The starting design is an antibody Fv, a paired heavy and light variable domain, set against UPF0047 protein MJ1081 from Methanocaldococcus jannaschii.

Target sequence: MLVIKMLFKYQIKTNKREELVDITPYIISAISESKVKDGIAVIYVPHTTAGITINENADPSVKHDIINFLSHLIPKNWNFTHLEGNSDAHIKSSLVGCSQTIIIKDGKPLLGTWQGIFFAEFDGPRRREFYVKIIGDK

Starting design: VH: QVQLVQSGAEVKKPGASVKVSCKASGYIFAAYYMHWVRQAPGQGLEWMGYIYPFKGAAKYNEKFRGKATMTSDTSASTAYMELSSLRSDDTAVYYCARLYTNVLGDDYWGQGTTVTVSS VL: DIVMTQSPSTLSASVGDRVTITCKASQDIDDDLAWYQQKPGKAPKLLISDADTLQSGVPSRFSGSGSGTEFTLTISSLQPDDFATYFCQQLLSLPFTFGQGTKLEIK

Folding the sequences together gives this model.
């Protein structure tokens, strides 16, 4: 009897307060291990100061510009009332969102040539986790 | 135990072409970029480009566009780099490498393939 | 292209010395810089990523610092195994250019 895994938990260590970490290899691996040919994958971050976004992973300057401009747009130092002093991270997490849904086609994530799936860290460095839930077609 | 094993040394005449292979093991080949770096005798390192095996798509340093063609065969876990219209200044050691990303902890390099172009 | 300039080109030093190698970028690369060690006939080996993050298995006498356009690699107490050529590489923007290298020789 074959047991097919449909929920994957991964842990990563972020190295900066704010960064985008290309986690696309984990999604490719999870889909391969699930043996699902067609369906969806939900990538979920159970953290209030991190998120998931999909953008270019070919030239690292793109992710650099995204992080830097978000930091400029939502600065750490503002008249926030949260005592932890990380309201900027909570706001960025809310804007980016904590999940993404990926289409699975022919056993692969359906991504454009240079689309990558990024874990967005807004309050690191930290040990973080994310989940990949795979749901195959009938 | 990630390992990158390259094809053996090549001696070519000017005008010929050469195809260097890089066989990967110990990781999911399709999931990671494979970079090509050259080092001419007594010289430094030059980044040539990479192949993304998942999509079969490459990015090149403009210096090597038209000179190098990077491909991959996912079923064989092998990346290839072909050099066309060889000249004597193409004489170098060519490395394949899986370079550092913040997902990966370390880099991994092939042992290098010496290509000698002489008449 | 972002030009990476290392200095010095050659450095002579004795076992036990503190040595510093400098890498300058032609434009701001934040902290997206790697340092490599290469011994004759061998492939390069990553020492430091993200300007200051020491790689697993690399001795603690190696350290990196800098951001923006100026970066340094420091060896606090030189050992015989450290005589090699060192390269920096920027990893911010394509093409991922290397510095020209610094050869560290025994005095």
């Amino acid at each position: 009897m074959l047991v097919i895994k449909m929920l994957f938990k991964y842990q990563i260590k972020t190295n900066k307060r704010e960064e985008l970490v290309d986690i696309t290899p984990y999604i490719i691996s999870a889909i391969s291990e699930s043996k699902v040919k067609d369906g969806i994958a939900v990538i979920y971050v159970p953290h209030t100061t991190a998120g998931i976004t999909i953008n270019e992973n070919a030239d690292p300057s793109v992710k650099h510009d995204i992080i830097n401009f978000l930091s400029h747009l939502i600065p750490k130092n503002w008249n926030f009332t949260h005592l932890e002093g990380n309201s900027d991270a909570h706001i960025k997490s809310s804007l980016v969102g904590c999940s993404q849904t990926i289409i699975i086609k022919d056993g692969k994530p359906l991504l454009g040539t240079w689309q990558g799936i990024f874990f967005a860290e807004f309050d690191g460095p930290r040990r973080r986790e994310f989940y990949v839930k795979i749901i195959g077609d009938k | 135990q990630v390992q990158l094993v390259q094809s053996g040394a090549e001696v070519k005449k000017p005008g010929a072409s050469v195809k260097v292979s890089c066989k990967a093991s110990g990781y999911i080949f399709a999931a990671y970029y494979m970079h090509w770096v050259r080092q001419a005798p007594g010289q430094g390192l030059e980044w040539m480009g990479y192949i993304y095996p998942f999509k079969g798509a490459a990015k090149y340093n403009e210096k090597f566009r038209g000179k190098a063609t990077m491909t991959s065969d996912t079923s064989a876990s092998t990346a290839y780099m072909e050099l066309s219209s060889l000249r004597s200044d193409d004489t170098a050691v060519y490395y394949c490498a899986r370079l550092y990303t913040n997902v990966l902890g370390d880099d991994y390099w092939g042992q290098g393939t010496t290509v000698t172009v002489s008449s | 292209d972002i030009v990476m300039t290392q200095s010095p080109s050659t450095l002579s030093a004795s076992v036990g010395d503190r040595v510093t190698i400098t890498c300058k970028a032609s434009q701001d690369i934040d902290d997206d810089l790697a340092w490599y060690q290469q011994k004759p006939g061998k492939a390069p080996k990553l020492l430091i990523s993200d300007a200051d993050t020491l790689q697993s298995g690399v001795p603690s006498r190696f350290s990196g610092s800098g951001s923006g356009t100026e970066f340094t690699l420091t060896i606090s107490s030189l050992q015989p195994d450290d005589f090699a050529t060192y390269f920096c590489q920027q990893l911010l923007s394509l093409p991922f250019t290397f510095g020209q290298g610094t050869k560290l020789e025994i005095k």

Residues are numbered sequentially along each chain, not by an antibody scheme, and those marked heavy or light belong to the binder. All structures and outcomes here are computed, and none has been checked by experiment.

The first heavy loop rests on the target helix bearing Pro25, Ile28 and Ser29, while heavy Tyr33 hydrogen-bonds to target Asn57. The second heavy loop gathers around target Trp114, and the third lies along the target between Glu19 and Tyr26. Light Asp31 and Asp32 form salt bridges with target Lys16, and the third light loop covers the target stretch from Asp59 to His64. Each variant is compared with the working design, meaning the best one so far.

## Variant 1: heavy 33 and 58, light 93

Heavy Tyr33→Gln + heavy Ala58→Tyr + light Ser93→Arg is predicted to boost binding. Heavy position 33 gives up its hydrogen bonds to target Asn57, and heavy 58 still only grazes target Trp114. Light Arg93 settles against target Ser61, while heavy Lys55 moves its hydrogen bonding from the backbone of target Leu111 to that of Thr113 and Gln115. These mixed changes do not clearly explain the gain. All three substitutions enter the working design.

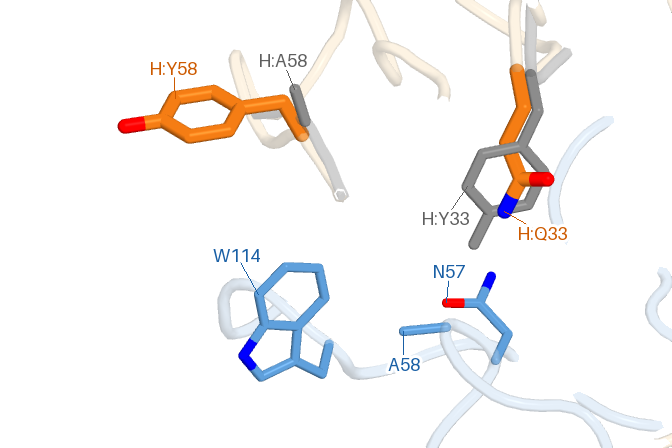
Heavy Tyr33→Gln + heavy Ala58→Tyr near target Asn57, Ala58 and Trp114, with old side chains gray, new ones orange and target residues blue. Only one of the repeated predictions is pictured each time, with dashes for its possible hydrogen bonds; only those that persist from model to model count as bonds in the text.

## Variant 2: heavy 50 and 55, light 92

With heavy Tyr50→Phe + heavy Lys55→Ile + light Leu92→Tyr, the modelled interaction is about as strong as before. Both heavy substitutions remove hydrogen bonds to the target backbone, but heavy Phe50 packs against target Ala58 and Trp114, and light Asp30 gains a salt bridge to target Lys16. Light Tyr92 keeps the leucine's contacts. Gains may balance losses, and nothing is carried forward.

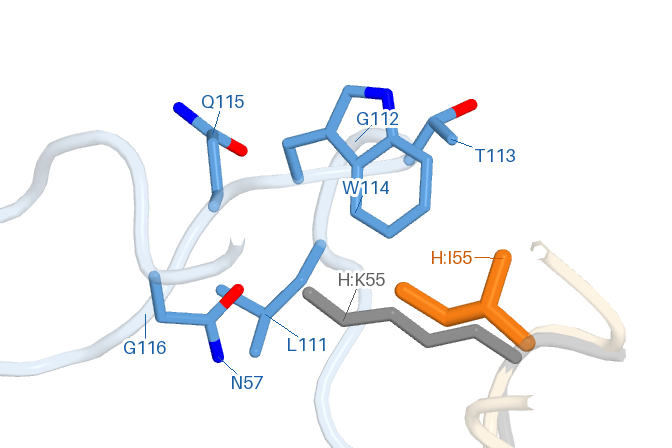
Heavy Lys55→Ile beside target Asn57 and the Leu111 to Gly116 stretch.

## Variant 3: heavy 57, 59 and 102

Heavy Ala57→Ile + heavy Lys59→Met + heavy Asn102→Trp makes the design less likely to bind, by the model. Heavy 57 and 59 stay on target Trp114, and heavy Trp102 keeps target Val21 while trading Asp22 for Lys63. Heavy Ile57 reaches target Thr113 as heavy Lys55 stops packing there, which suggests crowding, though no single cause is isolated. The variant is dropped.

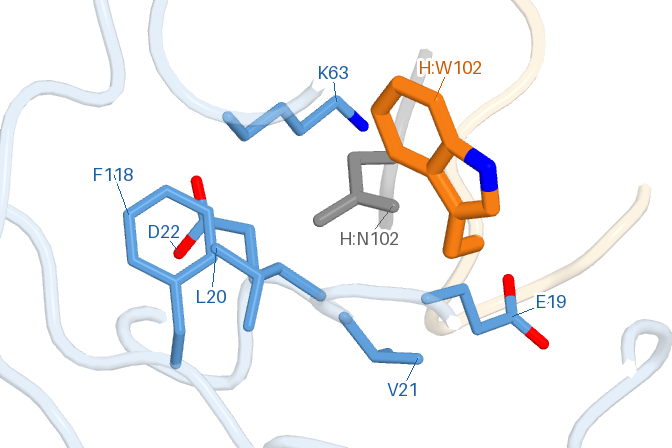
Heavy Asn102→Trp among target Glu19, Val21, Asp22 and Lys63.

## Variant 4: heavy 58 and 103, light 93

After heavy Tyr58→Ala + heavy Val103→Ile + light Arg93→Ser, the modelled interaction gets stronger. Two substitutions restore starting residues that hardly reach the target. At heavy 103, valine rests on target Pro25, whereas isoleucine meets Tyr26. Its extra carbon plausibly fits that nonpolar surface better, although the reversions may also contribute. The working design now differs from the start by heavy Gln33 and Ile103.

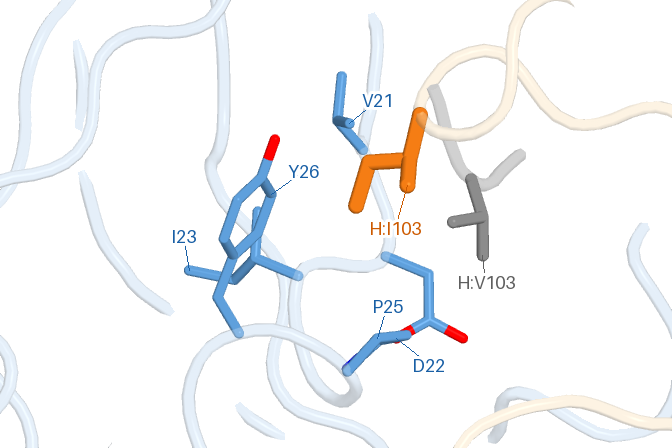
Heavy Val103→Ile near target Val21, Ile23, Pro25 and Tyr26.

## Variant 5: light 31, 91 and 96

Light Asp31→Asn + light Leu91→Ala + light Phe96→Tyr leaves predicted binding essentially unchanged. Light Asn31 holds target Lys16 by a hydrogen bond in place of a salt bridge, so a neutral polar partner seems tolerable. Light Tyr96 keeps a ring on target Pro60, and light 91 remains marginal. The working design stays.

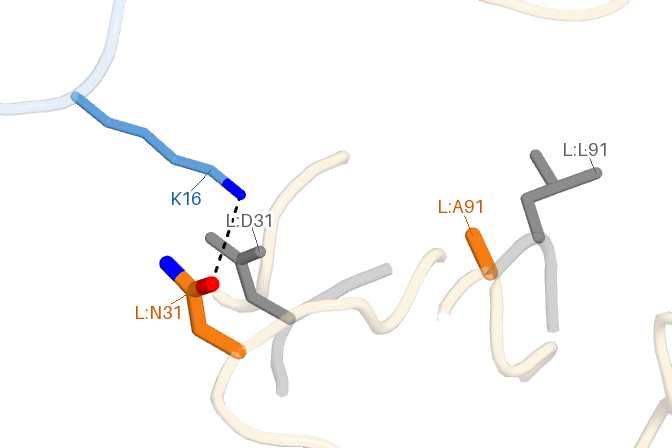
Light Asp31→Asn + light Leu91→Ala with target Lys16.

## Variant 6: heavy 55 and 59, light 92

Heavy Lys55→Gln + heavy Lys59→Met + light Leu92→Lys is, by the model, about as likely to bind as the working design. Heavy 55 shifts its hydrogen bonds along the target backbone, and heavy Met59 stays on target Trp114. Light Lys92 retains the bond to target Ser61, which joins two backbones and so uses no side-chain atoms. The set is not adopted.

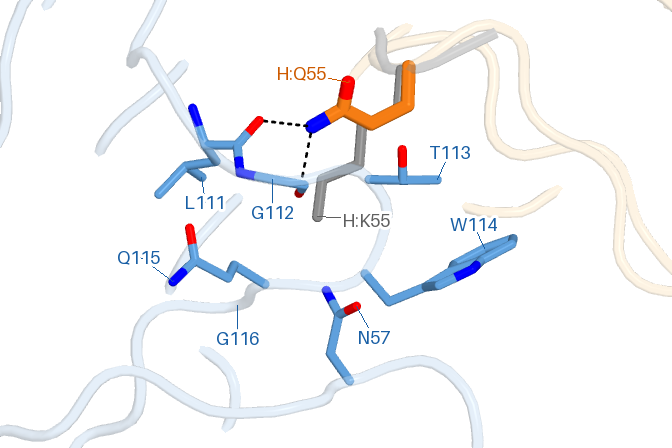
Heavy Lys55→Gln alongside target Leu111, Gly112, Thr113 and Gln115.

## Variant 7: heavy 102, light 92 and 94

Heavy Asn102→His + light Leu92→Asn + light Leu94→His is predicted to diminish binding. Heavy 102 exchanges hydrogen bonds with target Asn15 and Glu19 for one to the Lys13 backbone. Light 92 and 94 lose their main-chain bonds to target Ser61 and Asp59, bonding instead to His64 and Ala58. The new bonds may be poor compensation for unseating the light loop, and the variant is discarded.

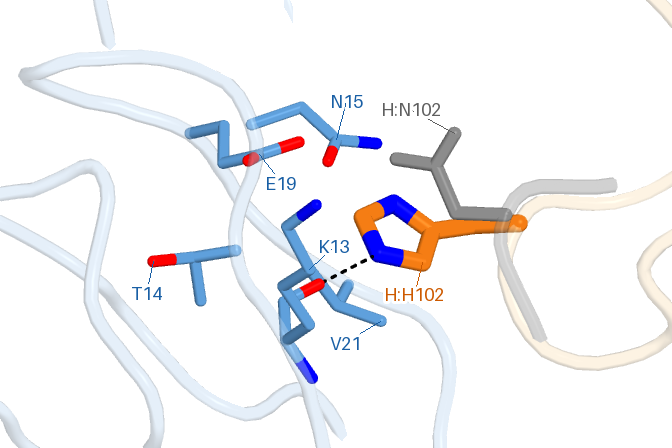
Heavy Asn102→His near target Lys13, Asn15, Glu19 and Val21.

## Variant 8: heavy 31 and 55, light 96

With heavy Ala31→Phe + heavy Lys55→Ile + light Phe96→Leu, the modelled interaction gets much weaker. Heavy Phe31 touches the same target residues as alanine, but its neighbours heavy Ile28 and Tyr32 lose target Ser29 and Pro25, as though the ring props the loop away. Heavy Ile55 cannot replace the lysine's hydrogen bonds, and light Leu96 lets go of target Pro60. These losses may compound, and none of the substitutions is kept.

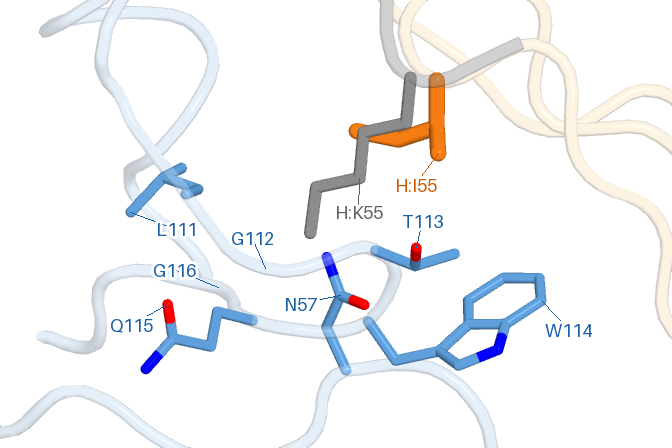
Heavy Lys55→Ile next to target Gly112, Thr113 and Gln115.

## Variant 9: heavy 31 and 55, light 31

Heavy Ala31→Tyr + heavy Lys55→His + light Asp31→Tyr is less likely to bind, according to the model. Heavy Tyr31 reaches target Ser29 while heavy Ile28 again loses it, a further hint that space is tight. Heavy His55 keeps only the hydrogen bond to target Gly112, and light Tyr31 offers target Lys16 packing but no opposite charge. The working design stands.

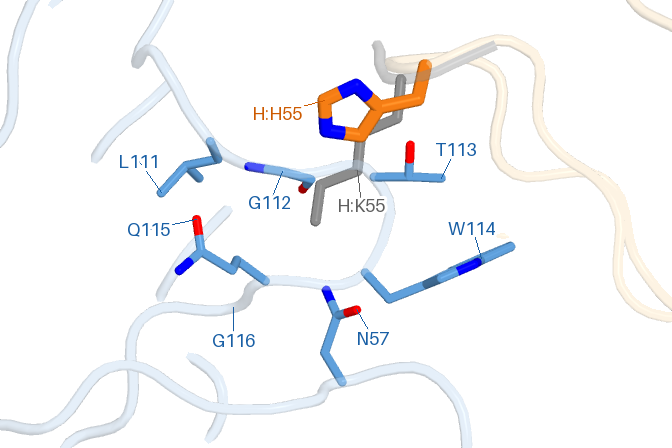
Heavy Lys55→His beside target Gly112, Thr113 and Gln115.

## Variant 10: heavy 102, light 93 and 96

Heavy Asn102→Thr + light Ser93→His + light Phe96→Met has little effect on predicted binding. Heavy Thr102 leans on target Val21 without the bonds to Asn15 and Glu19, and both new light residues only brush the target. Fresh hydrogen bonds from heavy Tyr100 to target Asn15 and light Asp30 to target His64 may compensate. Nothing is retained.

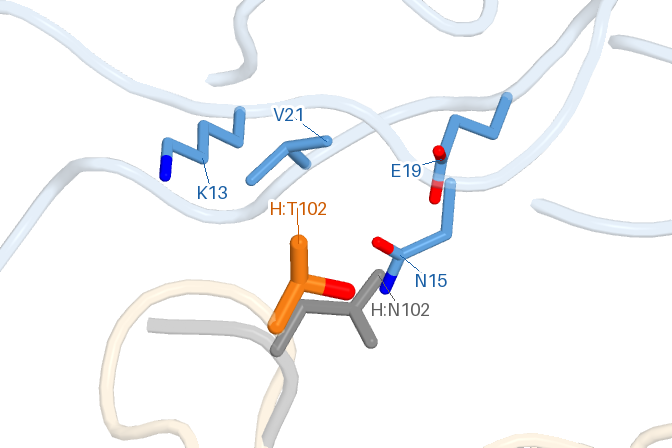
Heavy Asn102→Thr with target Asn15, Glu19 and Val21.

## Variant 11: heavy 55

Heavy Lys55→Gln, on its own, makes the modelled interaction stronger. Lysine bonds to the backbone of target Gly112, Thr113 and Gln115, and glutamine to that of Leu111 and Gly112. Heavy Tyr50 and Tyr52 also regain target Trp114. An amide can both donate and accept hydrogen bonds, and here it may let the loop seat better. Heavy Gln55 joins the working design; its two companions in variant 6 apparently masked the benefit.

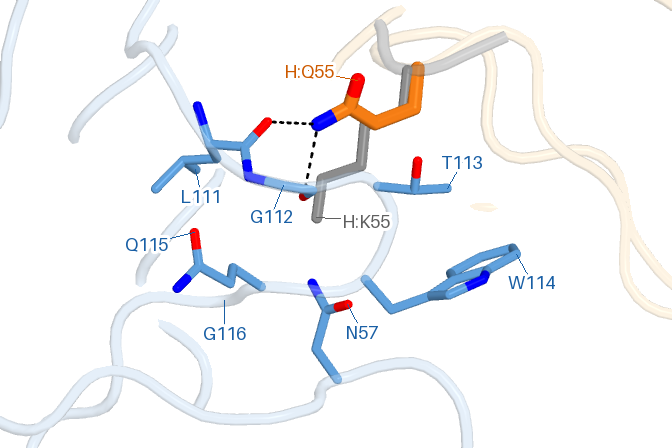
Heavy Lys55→Gln with target Leu111, Gly112, Thr113 and Trp114.

## Variant 12: heavy 28, light 92 and 93

Under heavy Ile28→Leu + light Leu92→His + light Ser93→His, predicted binding holds roughly level. The first two substitutions preserve their contacts. Light His93 adds hydrogen bonds to target Asp59 and Ser61, but light Asp32 loses its salt bridge to target Lys16, perhaps cancelling the gain. The working design is unchanged.

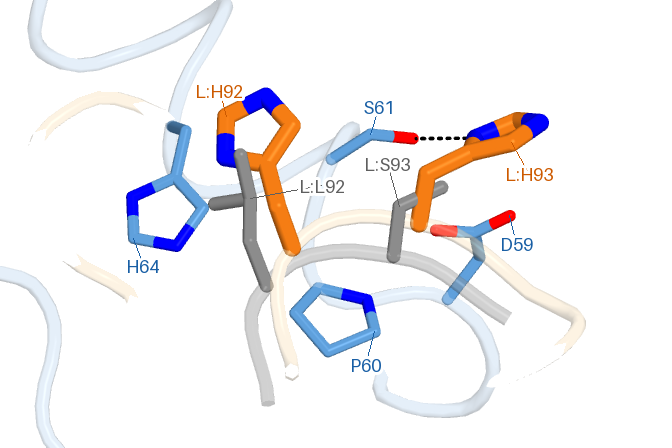
Light Leu92→His + light Ser93→His near target Asp59, Ser61 and His64.

## Variant 13: heavy 33, light 30 and 31

Heavy Gln33→Trp + light Asp30→Ile + light Asp31→Trp is predicted to diminish binding sharply. All three new side chains pack against the target, yet heavy 33 loses its hydrogen bond to the target Asn57 backbone, and light 31 its salt bridge to target Lys16. Nonpolar bulk seems a poor substitute for polar partners here, and the variant is rejected.

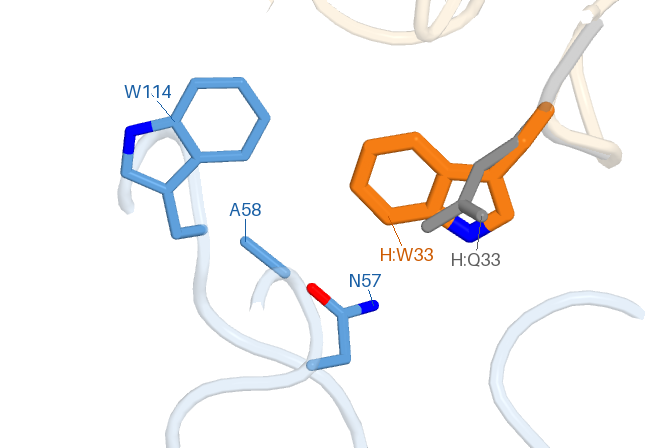
Heavy Gln33→Trp beside target Asn57, Ala58 and Trp114.

## Variant 14: light 96

Light Phe96→Ile leaves the modelled interaction much as it was. Isoleucine has no lasting contact with target Pro60, but light Leu94 takes up packing there, and light Asp50 gains a salt bridge to target Lys16. The ring therefore looks dispensable, though the working design keeps it.

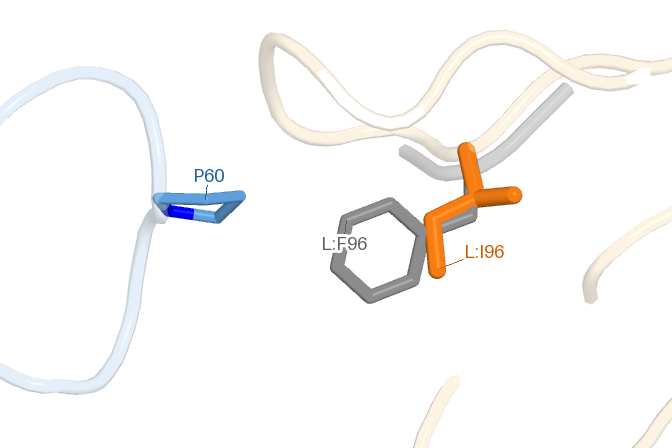
Light Phe96→Ile with target Pro60.

## Variant 15: heavy 30

Heavy Ala30→Ile makes the design neither clearly more nor less likely to bind, by the model. Isoleucine reaches target Ile28, which alanine does not, while heavy Tyr52 slips off target Trp114. An added contact need not be a net gain, and the alanine stays.

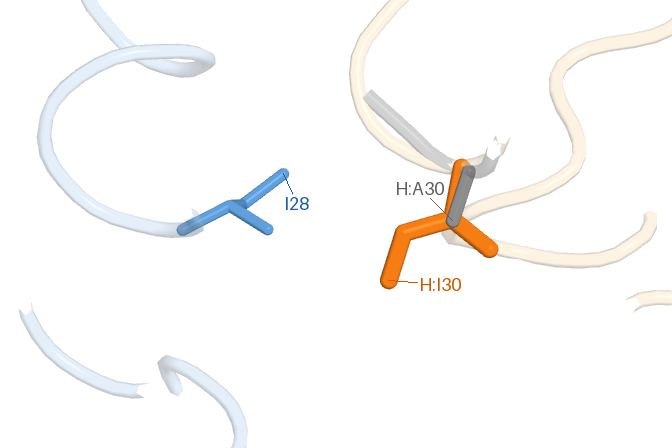
Heavy Ala30→Ile near target Ile28.

## Variant 16: heavy 57, light 31 and 93

With heavy Ala57→Leu + light Asp31→Trp + light Ser93→Leu, the modelled interaction weakens. Heavy Leu57 lies on target Ala58 and Trp114, but heavy Tyr50 and Tyr52 lose that tryptophan and heavy Gln33 loses its hydrogen bond, again suggesting crowding. Light Leu93 adds packing on target Ser61, while light Trp31 forfeits the salt bridge to target Lys16. Either disturbance could matter, and the variant is set aside.

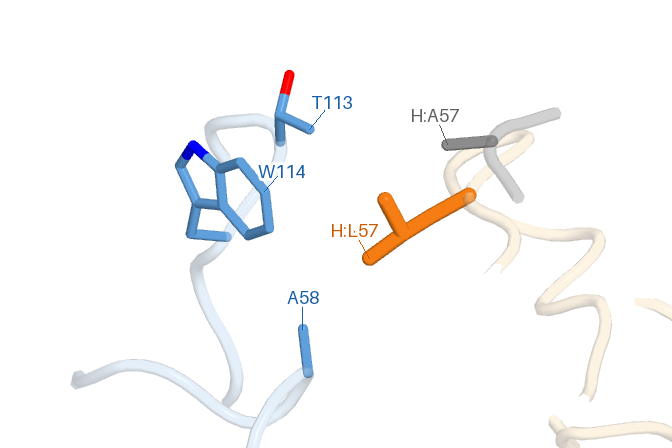
Heavy Ala57→Leu among target Ala58, Thr113 and Trp114.

## Variant 17: heavy 28 and 32, light 96

Heavy Ile28→Ser + heavy Tyr32→Met + light Phe96→Leu scarcely alters predicted binding. Heavy Ser28 releases target Ser29, heavy Met32 still covers target Pro25, and light Leu94 again fills in at target Pro60. Light Leu96 is tolerated here, so it probably does not explain variant 8 alone. No substitution is carried forward.

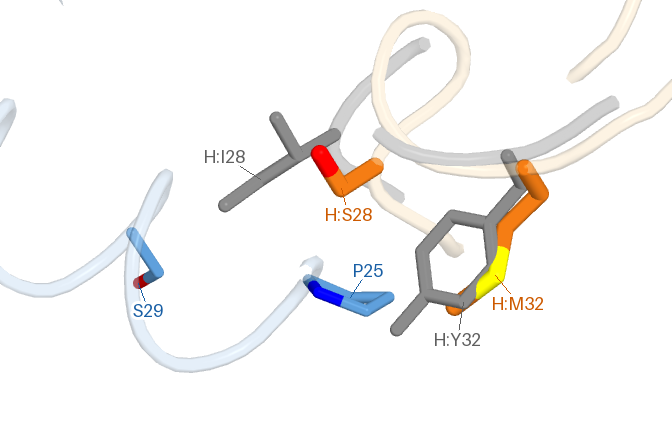
Heavy Tyr32→Met + heavy Ile28→Ser near target Pro25 and Ser29.

## Variant 18: heavy 54 and 55, light 92

After heavy Phe54→Leu + heavy Gln55→Lys + light Leu92→Tyr, the modelled interaction is about the same. Heavy Leu54 keeps target Ile28 but loses Lys108 and Pro109, and as lysine returns, heavy Tyr50 and Tyr52 leave target Trp114. New light-chain bonds to target His64 and Lys16 may make up the difference. The working design remains in place.

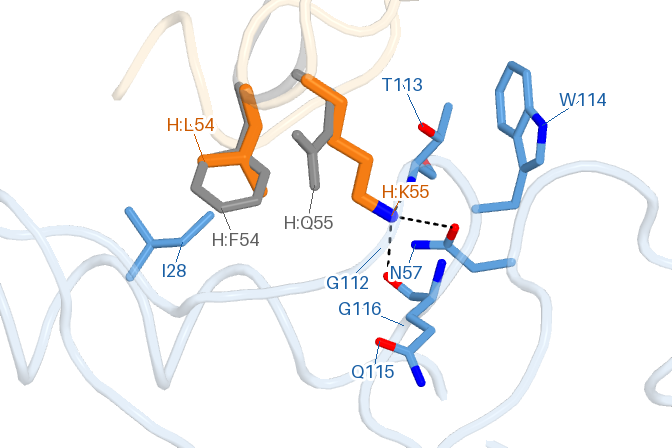
Heavy Gln55→Lys + heavy Phe54→Leu with target Ile28, Asn57, Thr113 and Gln115.

## The final design and what the target favors

The best design overall is variant 11: VH: QVQLVQSGAEVKKPGASVKVSCKASGYIFAAYQMHWVRQAPGQGLEWMGYIYPFQGAAKYNEKFRGKATMTSDTSASTAYMELSSLRSDDTAVYYCARLYTNILGDDYWGQGTTVTVSS VL: DIVMTQSPSTLSASVGDRVTITCKASQDIDDDLAWYQQKPGKAPKLLISDADTLQSGVPSRFSGSGSGTEFTLTISSLQPDDFATYFCQQLLSLPFTFGQGTKLEIK

It carries heavy Tyr33→Gln + heavy Lys55→Gln + heavy Val103→Ile. By the model it is far more likely to bind than the start, and its interface is predicted with confidence.

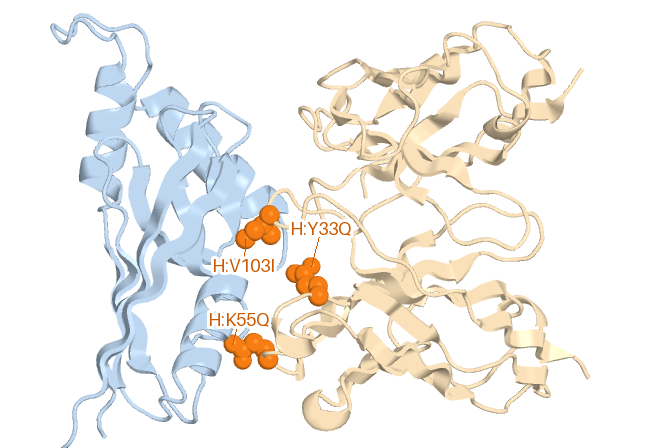
The whole final complex, with the target pale blue, the binder pale orange and side chains that differ from the start as orange spheres.

The predictions favor amide side chains facing the target's exposed backbone: heavy Gln55 at Leu111 and Gly112, the only gain isolated by a single substitution, and heavy Gln33 at Asn57. They favor nonpolar packing from heavy Ile103 on target Val21, Ile23 and Tyr26, and from the rings of heavy Tyr50 and Tyr52 on target Trp114. On the light chain, they favor acidic or at least small polar partners for target Lys16, supplied by Asp31 and Asp32, and intact backbone bonds from light 92 and 94 to target Ser61 and Asp59.

Heavy 28, heavy 30 and light 96 appear forgiving. The predictions argue against enlarging heavy Ala31 or Ala57, placing tryptophan at heavy 33, or putting an aromatic ring at heavy 102 or light 31, although each of these warnings rests on variants with several substitutions.